An isoleucine on a loop of the target sat among four hydrophobic side chains of the starting binder. The target was a helix-turn-helix transcriptional regulator from Stappiaceae, and the binder was a two-helix miniprotein of 63 residues. The structures and binding effects described here, however plausible, were computed rather than measured.

Target sequence: MARPESEPETELGKRLRLLRKTVGGDDVRIFAEKIGIGKASLYNYEKGDREPTSRVLSAYSQVFGANLHWLLTGAGEMFADATAASALKAGYTIKPDVFRAVGRLVTDLNKAEGITLPPDALLDEQSSAYNALIERAENPSDTDELNSLLPWLETRLKRRLSSAKAAPGTGKRPA

Starting binder: MTEEEIREFLKKNIDFFISEVKEQRKEFNPDIDDDEDFTDEDRLRVVLKFIFIFLNFLKKAAQ

Predicted structure:
């Protein structure tokens, strides 16, 4: 069922494939669509039959956090921010219990306003709200701290919902 | 960590996150039909939200 992949013939192609296998595993369509290219182009870049443009390479950096110096030369770390290795060493992960609690909070607040969010809208709101916790926390890997910030998050989300009622149609919260 | 260890960690976390989102869709939208409502496009969207959060973690850790 999986399509056989041609062996990379260039060092850039090897590193492009290594990045893809690290971030998204075998789901080539997900990766290619986010870069803004077709699957055939992605395979050609990885094989070495075609060189990515600066725009395509920039998309690798902007979307997936790739270190362009590493992609082009092999020197340094795969991700642009060296703290990726440090975050992973500390066991940093999305905290599932906190993520679920944020989802319940978003759902409950919208339900109180008579709104049932479709699944994609819920995921968007939940992810943005979780990021707000990360930005607020002193240590975003500390589950107890993240949980302690949920009342703050609730107030923030209530204000956003009040603003959305005053300006219907945006559906988006201010930064 | 080696590059292989980083890759395995990310893959495990991505797979876990997808599983969590699928369970939450049922919990928060109880009339969802799993067979029809979680498509390849939905999977793509979920993976990209994982990356969105993960990159935000990296930016925070860099500060």
């Amino acid at each position: 069922m999986a399509r056989p992949e041609s062996e990379p013939e260039t060092e850039l192609g090897k590193r492009l494939r290594l990045l893809r296998k690290t971030v998204g595993g075998d789901d080539v369509r997900i990766f290619a669509e986010k870069i803004g290219i077709g699957k055939a182009s992605l395979y050609n870049y990885e094989k070495g039959d075609r060189e990515p443009t600066s725009r395509v390479l920039s998309a690798y950096s902007q979307v997936f956090g790739a270190n362009l110096h590493w992609l082009l030369t092999g020197a340094g770390e795969m991700f642009a921010d060296a703290t990726a290795a440090s975050a992973l060493k500390a066991g940093y992960t999305i905290k599932p219990d906190v993520f679920r609690a944020v989802g319940r909070l978003v759902t409950d607040l919208n339900k109180a306003e008579g709104i049932t969010l479709p699944p994609d809208a819920l995921l968007d709101e939940q992810s943005s709200a979780y990021n707000a916790l990360i930005e607020r926390a002193e240590n975003p890997s500390d589950t107890d701290e993240l949980n302690s910030l949920l009342p703050w998050l609730e107030t923030r989300l209530k204000r956003r919902l009040s603003s959305a009622k005053a300006a219907p149609g945006t559906g988006k919260r201010p930064a | 960590m080696t590059e292989e260890e980083i890759r395995e960690f990310l893959k495990k976390n991505i797979d876990f996150f997808i599983s969590e989102v699928k369970e939450q869709r049922k919990e928060f939208n109880p009339d969802i039909d799993d067979d029809e409502d979680f498509t390849d496009e939905d999977r793509l969207r979920v993976v990209l939200k994982f990356i969105f959060i993960f990159l935000n973690f990296l930016k925070k850790a860099a500060q």

Each variant was made from the parent, meaning the best binder up to that point, and compared with it. All changes were on the binder.

## Position 56

The first variant changed N to Q at position 56 in helix 2, where the asparagine hydrogen-bonded to target N131 and E135. Predicted binding went up, and this variant became the parent. The binder shifted, and Q56 lay against target N131 and I134 without either hydrogen bond. Its extra methylene may have helped it reach the nonpolar I134.

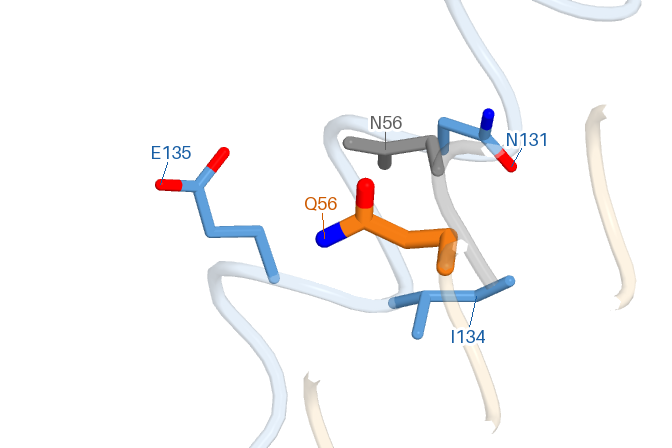
N to Q at position 56, with the old side chain in gray, the new one in orange, and target N131, I134 and E135 in blue. The close-ups each come from a single predicted structure, whose polar contacts are dashed; a bond that most other predictions lack is treated as absent in the text.

## Position 46

V to A at position 46 shortened a helix 2 side chain that rested on target L123. The variant was predicted to bind less tightly than the parent. Alanine only grazed L123 and the binder moved, suggesting that valine's two methyl groups had helped seat the helix.

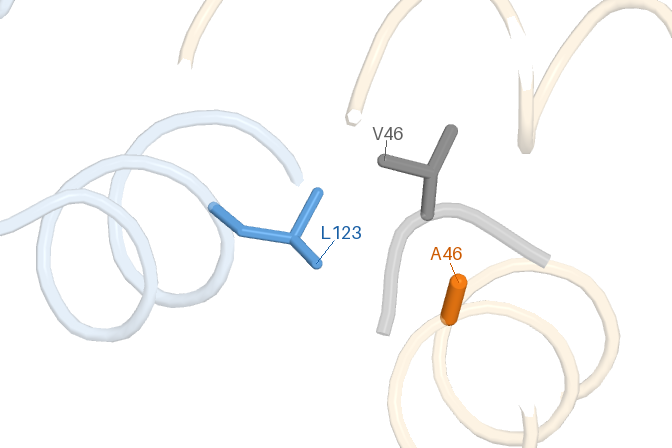
V to A at position 46, beside target L123.

## Positions 20 and 57

This variant combined E to D at position 20 with F to D at position 57. In helix 1, E20 touched target P96 and formed a salt bridge with R100. In helix 2, F57 nestled among target Y92, T93, I94, I134 and P140. The computed outcome was a large loss of binding. No reliable bound arrangement emerged. Putting a carboxylate into a largely hydrophobic pocket was the likelier cause, although neither change was tested alone.

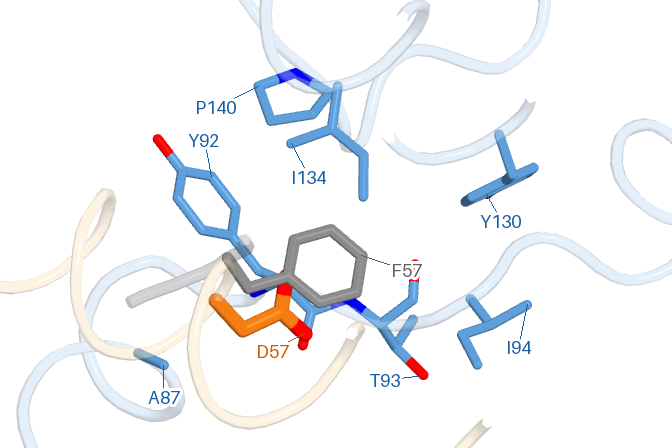
F to D at position 57, among target Y92, I94, I134 and P140.

## Positions 4 and 17

Two changes in helix 1 came together, E to A at position 4 and F to M at position 17. E4 had no lasting contact with the target, while F17 lay against target I94 and F99. The pair was expected to strengthen the complex, and both were carried forward.

A4 stayed off the interface, and M17 kept the I94 contact. As the binder resettled, its F9 met target T93, its F16 met I94, and its N13 hydrogen-bonded to the I94 backbone. A flexible methionine may have let the helix fit this loop more closely, but its share of the gain was not isolated.

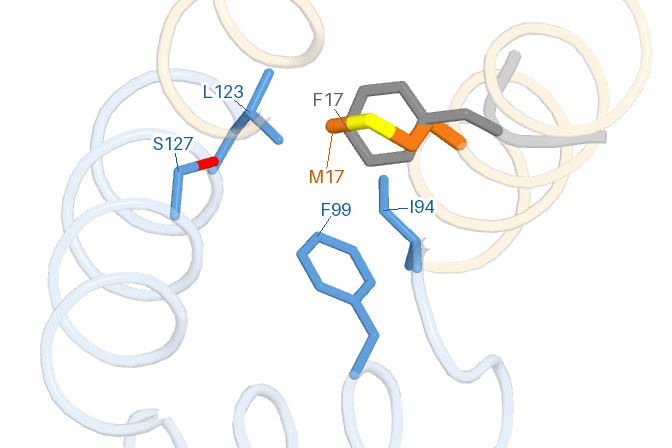
F to M at position 17, near target I94, F99, L123 and S127.

## Position 56 revisited

Q to D at position 56 replaced the glutamine lying against target N131 and I134. With this change, the modelled interaction was undermined. D56 still touched N131 but lost I134 and brought a negative charge close to target E135. Together with the asparagine result, this suggested a preference for a longer, neutral side chain.

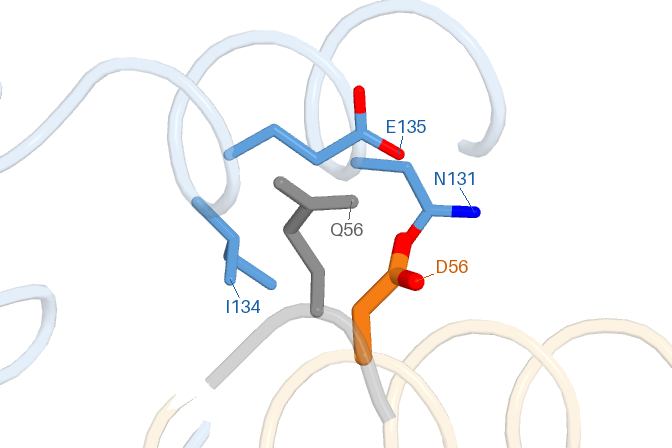
Q to D at position 56, with target N131, I134 and E135.

## Positions 51 and 54

In helix 2, I to V at position 51 was paired with F to I at position 54. I51 had touched target T22 and V23, and F54 had touched target A84. Predicted binding went down. V51 now met target F79 and I54 met A87, while the binder's F52 lost its contacts. The two smaller side chains probably filled the space less well, though either could have been responsible.

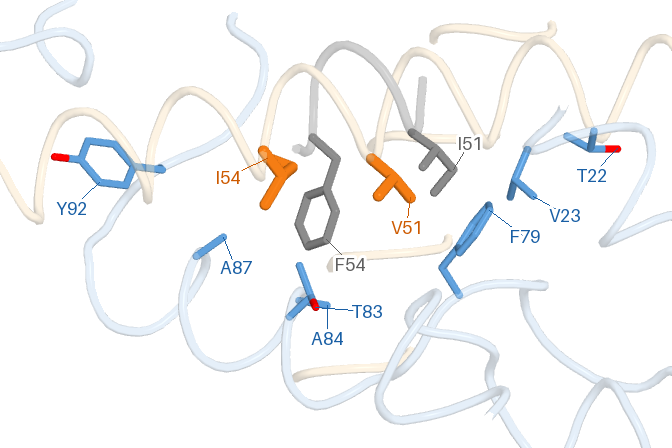
I to V at position 51 and F to I at position 54, with target T22, V23, F79, A84 and A87.

## Positions 27 and 58

E to K at position 27 reversed a helix 1 charge paired with target R104, and L to G at position 58 removed a helix 2 side chain resting on target T83. The variant was predicted to bind far less tightly than the parent and could not be placed on the target with confidence. Charge repulsion, lost packing and glycine's tendency to destabilize helices were all possible contributors.

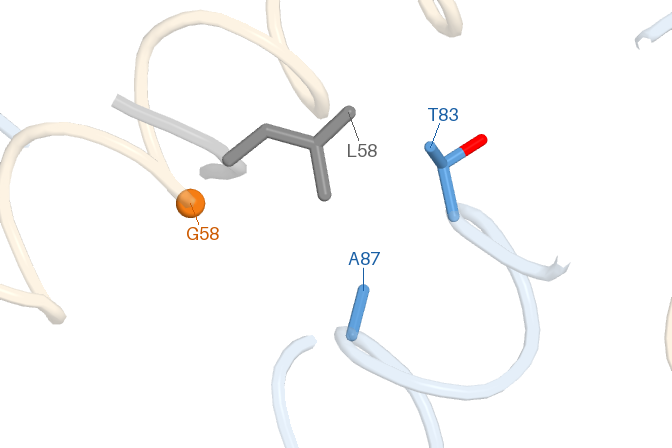
L to G at position 58, near target T83 and A87.

## Position 51

I to L at position 51 moved the branch point of the side chain touching target T22 and V23. The predicted outcome was essentially no change in binding, and the parent was retained. L51 met target N67 instead, so a hydrophobic residue of equal size apparently could find comparable packing nearby.

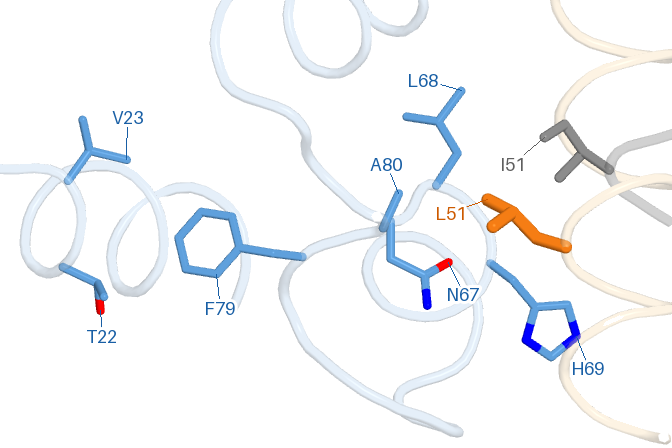
I to L at position 51, with target T22, V23, N67 and F79.

## Positions 49 and 51

K to E at position 49 accompanied I to R at position 51. K49, in helix 2, ran along target L123, D124 and S127 and formed a salt bridge with D124, while I51 touched target T22 and V23. The pair was expected to weaken the complex greatly. In the shifted complex, E49 faced D124 with a like charge, and R51 found no stable partner. Both the repulsion and the loss of hydrophobic packing plausibly mattered.

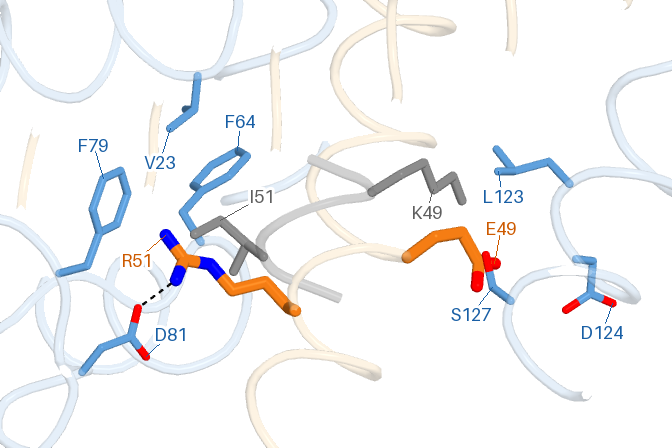
K to E at position 49 and I to R at position 51, with target V23, F79, L123, D124 and S127.

## Position 13

N to F at position 13 replaced a helix 1 residue that touched target I94 and hydrogen-bonded to its backbone and to T93. Once the change was made, the computed interaction was weaker. The ring lay against target I94 and P96, but this packing apparently did not repay the two lost hydrogen bonds.

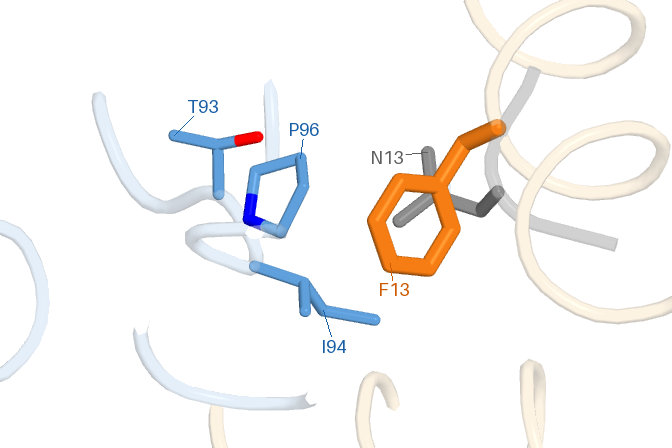
N to F at position 13, beside target T93, I94 and P96.

## Position 57

F to S at position 57 took away the ring held by target Y92, T93, I94 and I134. Predicted binding fell. Serine touched only target P140, and the binder shifted, losing the hydrogen bonds from its N13 to the I94 backbone and from its Q24 to target Q126. Consistent with the aspartate variant, this pocket seemed to need a large nonpolar group.

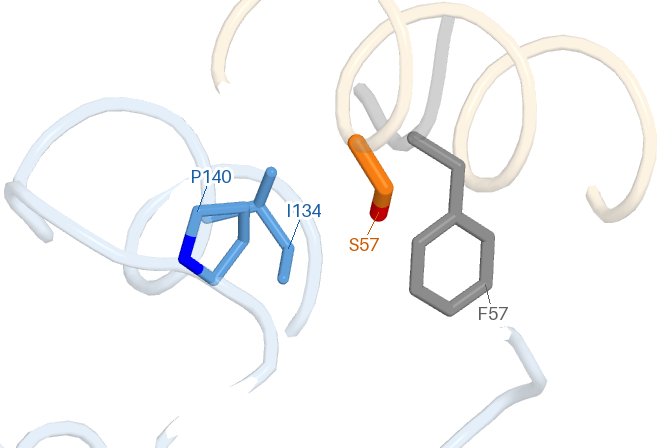
F to S at position 57, near target I134 and P140.

## Position 54

F to Y at position 54 added a hydroxyl to the ring resting on target A84. The variant was expected to bind less tightly than the parent. Y54 only brushed A84, and the binder moved, bringing its D42 near the like-charged target D120. The hydroxyl may have been hard to accommodate on this nonpolar surface.

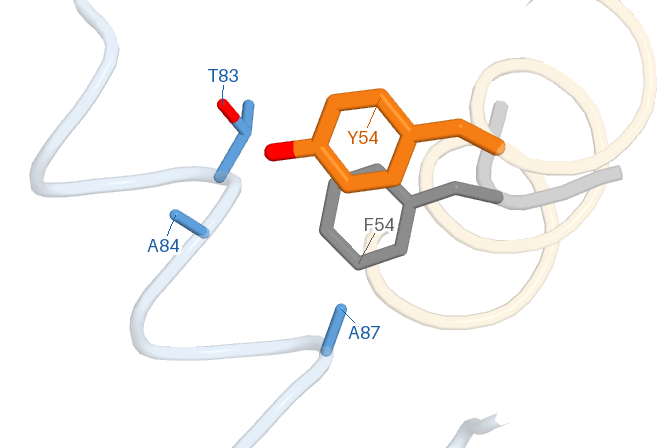
F to Y at position 54, with target T83, A84 and A87.

## Position 48

L to M at position 48 altered a helix 2 residue in contact with target K21 and T22. The modelled outcome was about the same binding, and the change was not kept. M48 made no persistent contact, which suggested that the leucine's packing had contributed little.

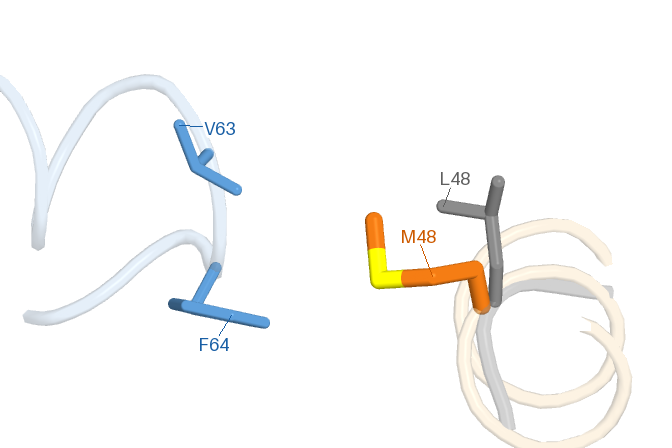
L to M at position 48, near target V63 and F64.

## Positions 1 and 52

M to S at position 1 was combined with F to R at position 52. The N-terminal M1 touched target A85, L88 and K89. F52, in helix 2, lay on target S127 and S128, and its backbone hydrogen-bonded to N131. The pair was predicted to strengthen the complex, and this variant became the parent.

S1 had no regular partner, and R52 scarcely reached N131, so the contacts at these positions did not explain the gain. Elsewhere, binder M17 picked up target F99, and binder Q56 and K60 met target E135, while a few other contacts lapsed. Neither change could be credited alone.

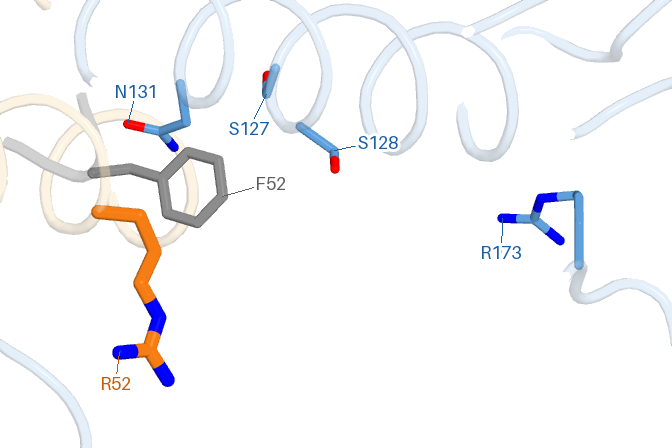
F to R at position 52, with target S127, S128, N131 and R173.

## Position 2

T to S at position 2 trimmed a residue at the start of helix 1 that only skimmed target E77. With this change, the predicted interaction was roughly preserved, and the parent stayed. S2 had no sustained contact, and although the binder shifted, the lost methyl group seemed unimportant.

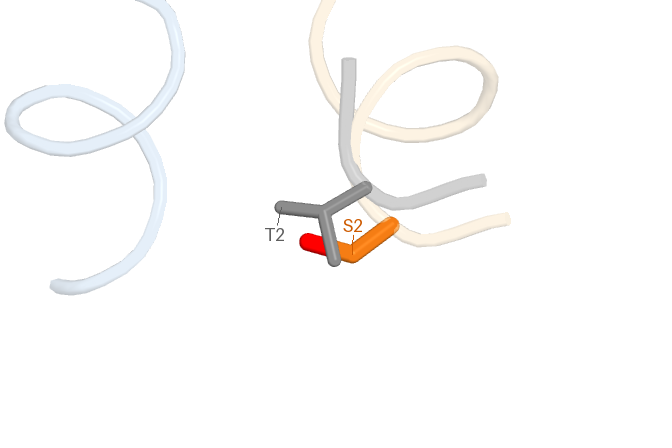
T to S at position 2, with no target residue near enough to be drawn.

## Positions 3 and 20

E to S at position 3 came with E to K at position 20, both in helix 1. E3 lightly touched target L18 and W70, while E20 lay against target F99 and R100 and formed a salt bridge with the latter. Predicted binding went down. S3 made no steady contact, and K20 kept F99 but set a positive charge beside R100. That repulsion was the likelier cause, though it was not tested separately.

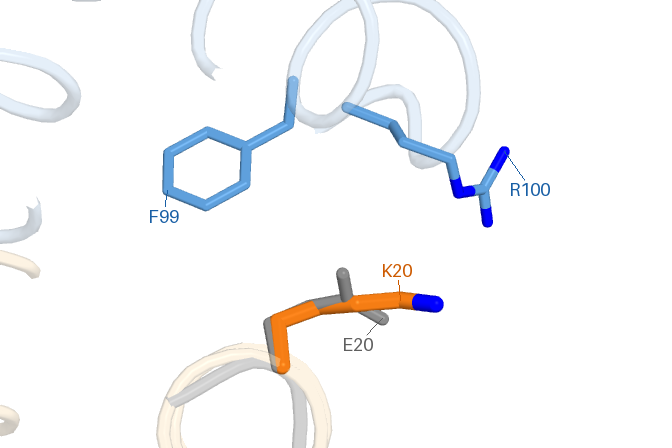
E to K at position 20, beside target F99 and R100.

## The resulting design

The best design overall carried M to S at position 1, E to A at position 4, F to M at position 17, F to R at position 52 and N to Q at position 56. It was predicted to bind far better than the starting binder, with a confidently modelled interface.

Final binder: STEAEIREFLKKNIDFMISEVKEQRKEFNPDIDDDEDFTDEDRLRVVLKFIRIFLQFLKKAAQ

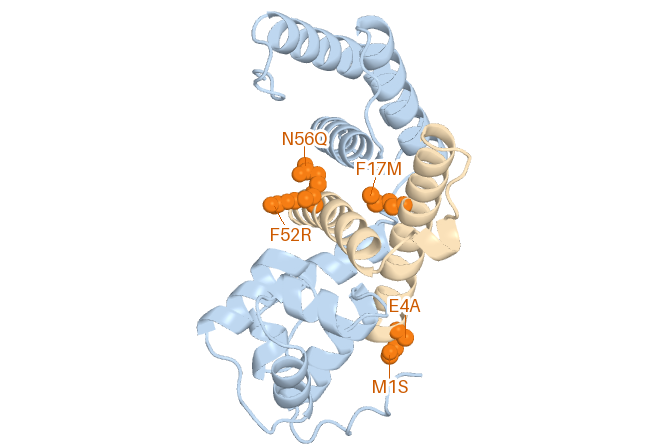
The whole final complex, with the target in pale blue, the binder in pale orange, and side chains that differ from the start as orange spheres.

## What the predictions favored

The predictions favored hydrophobic cover around the target's Y92 to I94 loop, supplied by binder F9, F16, M17, F50, I53 and a large ring at position 57. Beside these, they preferred a hydrogen-bonding asparagine at position 13 to another ring. Along helix 2, they favored valine over alanine at 46, phenylalanine at 54 and the longer neutral amide of glutamine at 56, while 51 accepted isoleucine or leucine. Complementary charges flanked this core, with binder E20 facing target R100, and binder R45 and K49 facing target D120 and D124.

Similar side chains were tolerated at binder positions 2 and 48, and methionine at 17 and arginine at 52 were supported only as parts of paired changes. The predictions argued against small polar residues at 57, an acid at 56 and a hydroxyl on the ring at 54. Less certainly, because each came with a second change, they also argued against glycine at 58 and reversed charges at 20, 27 and 49.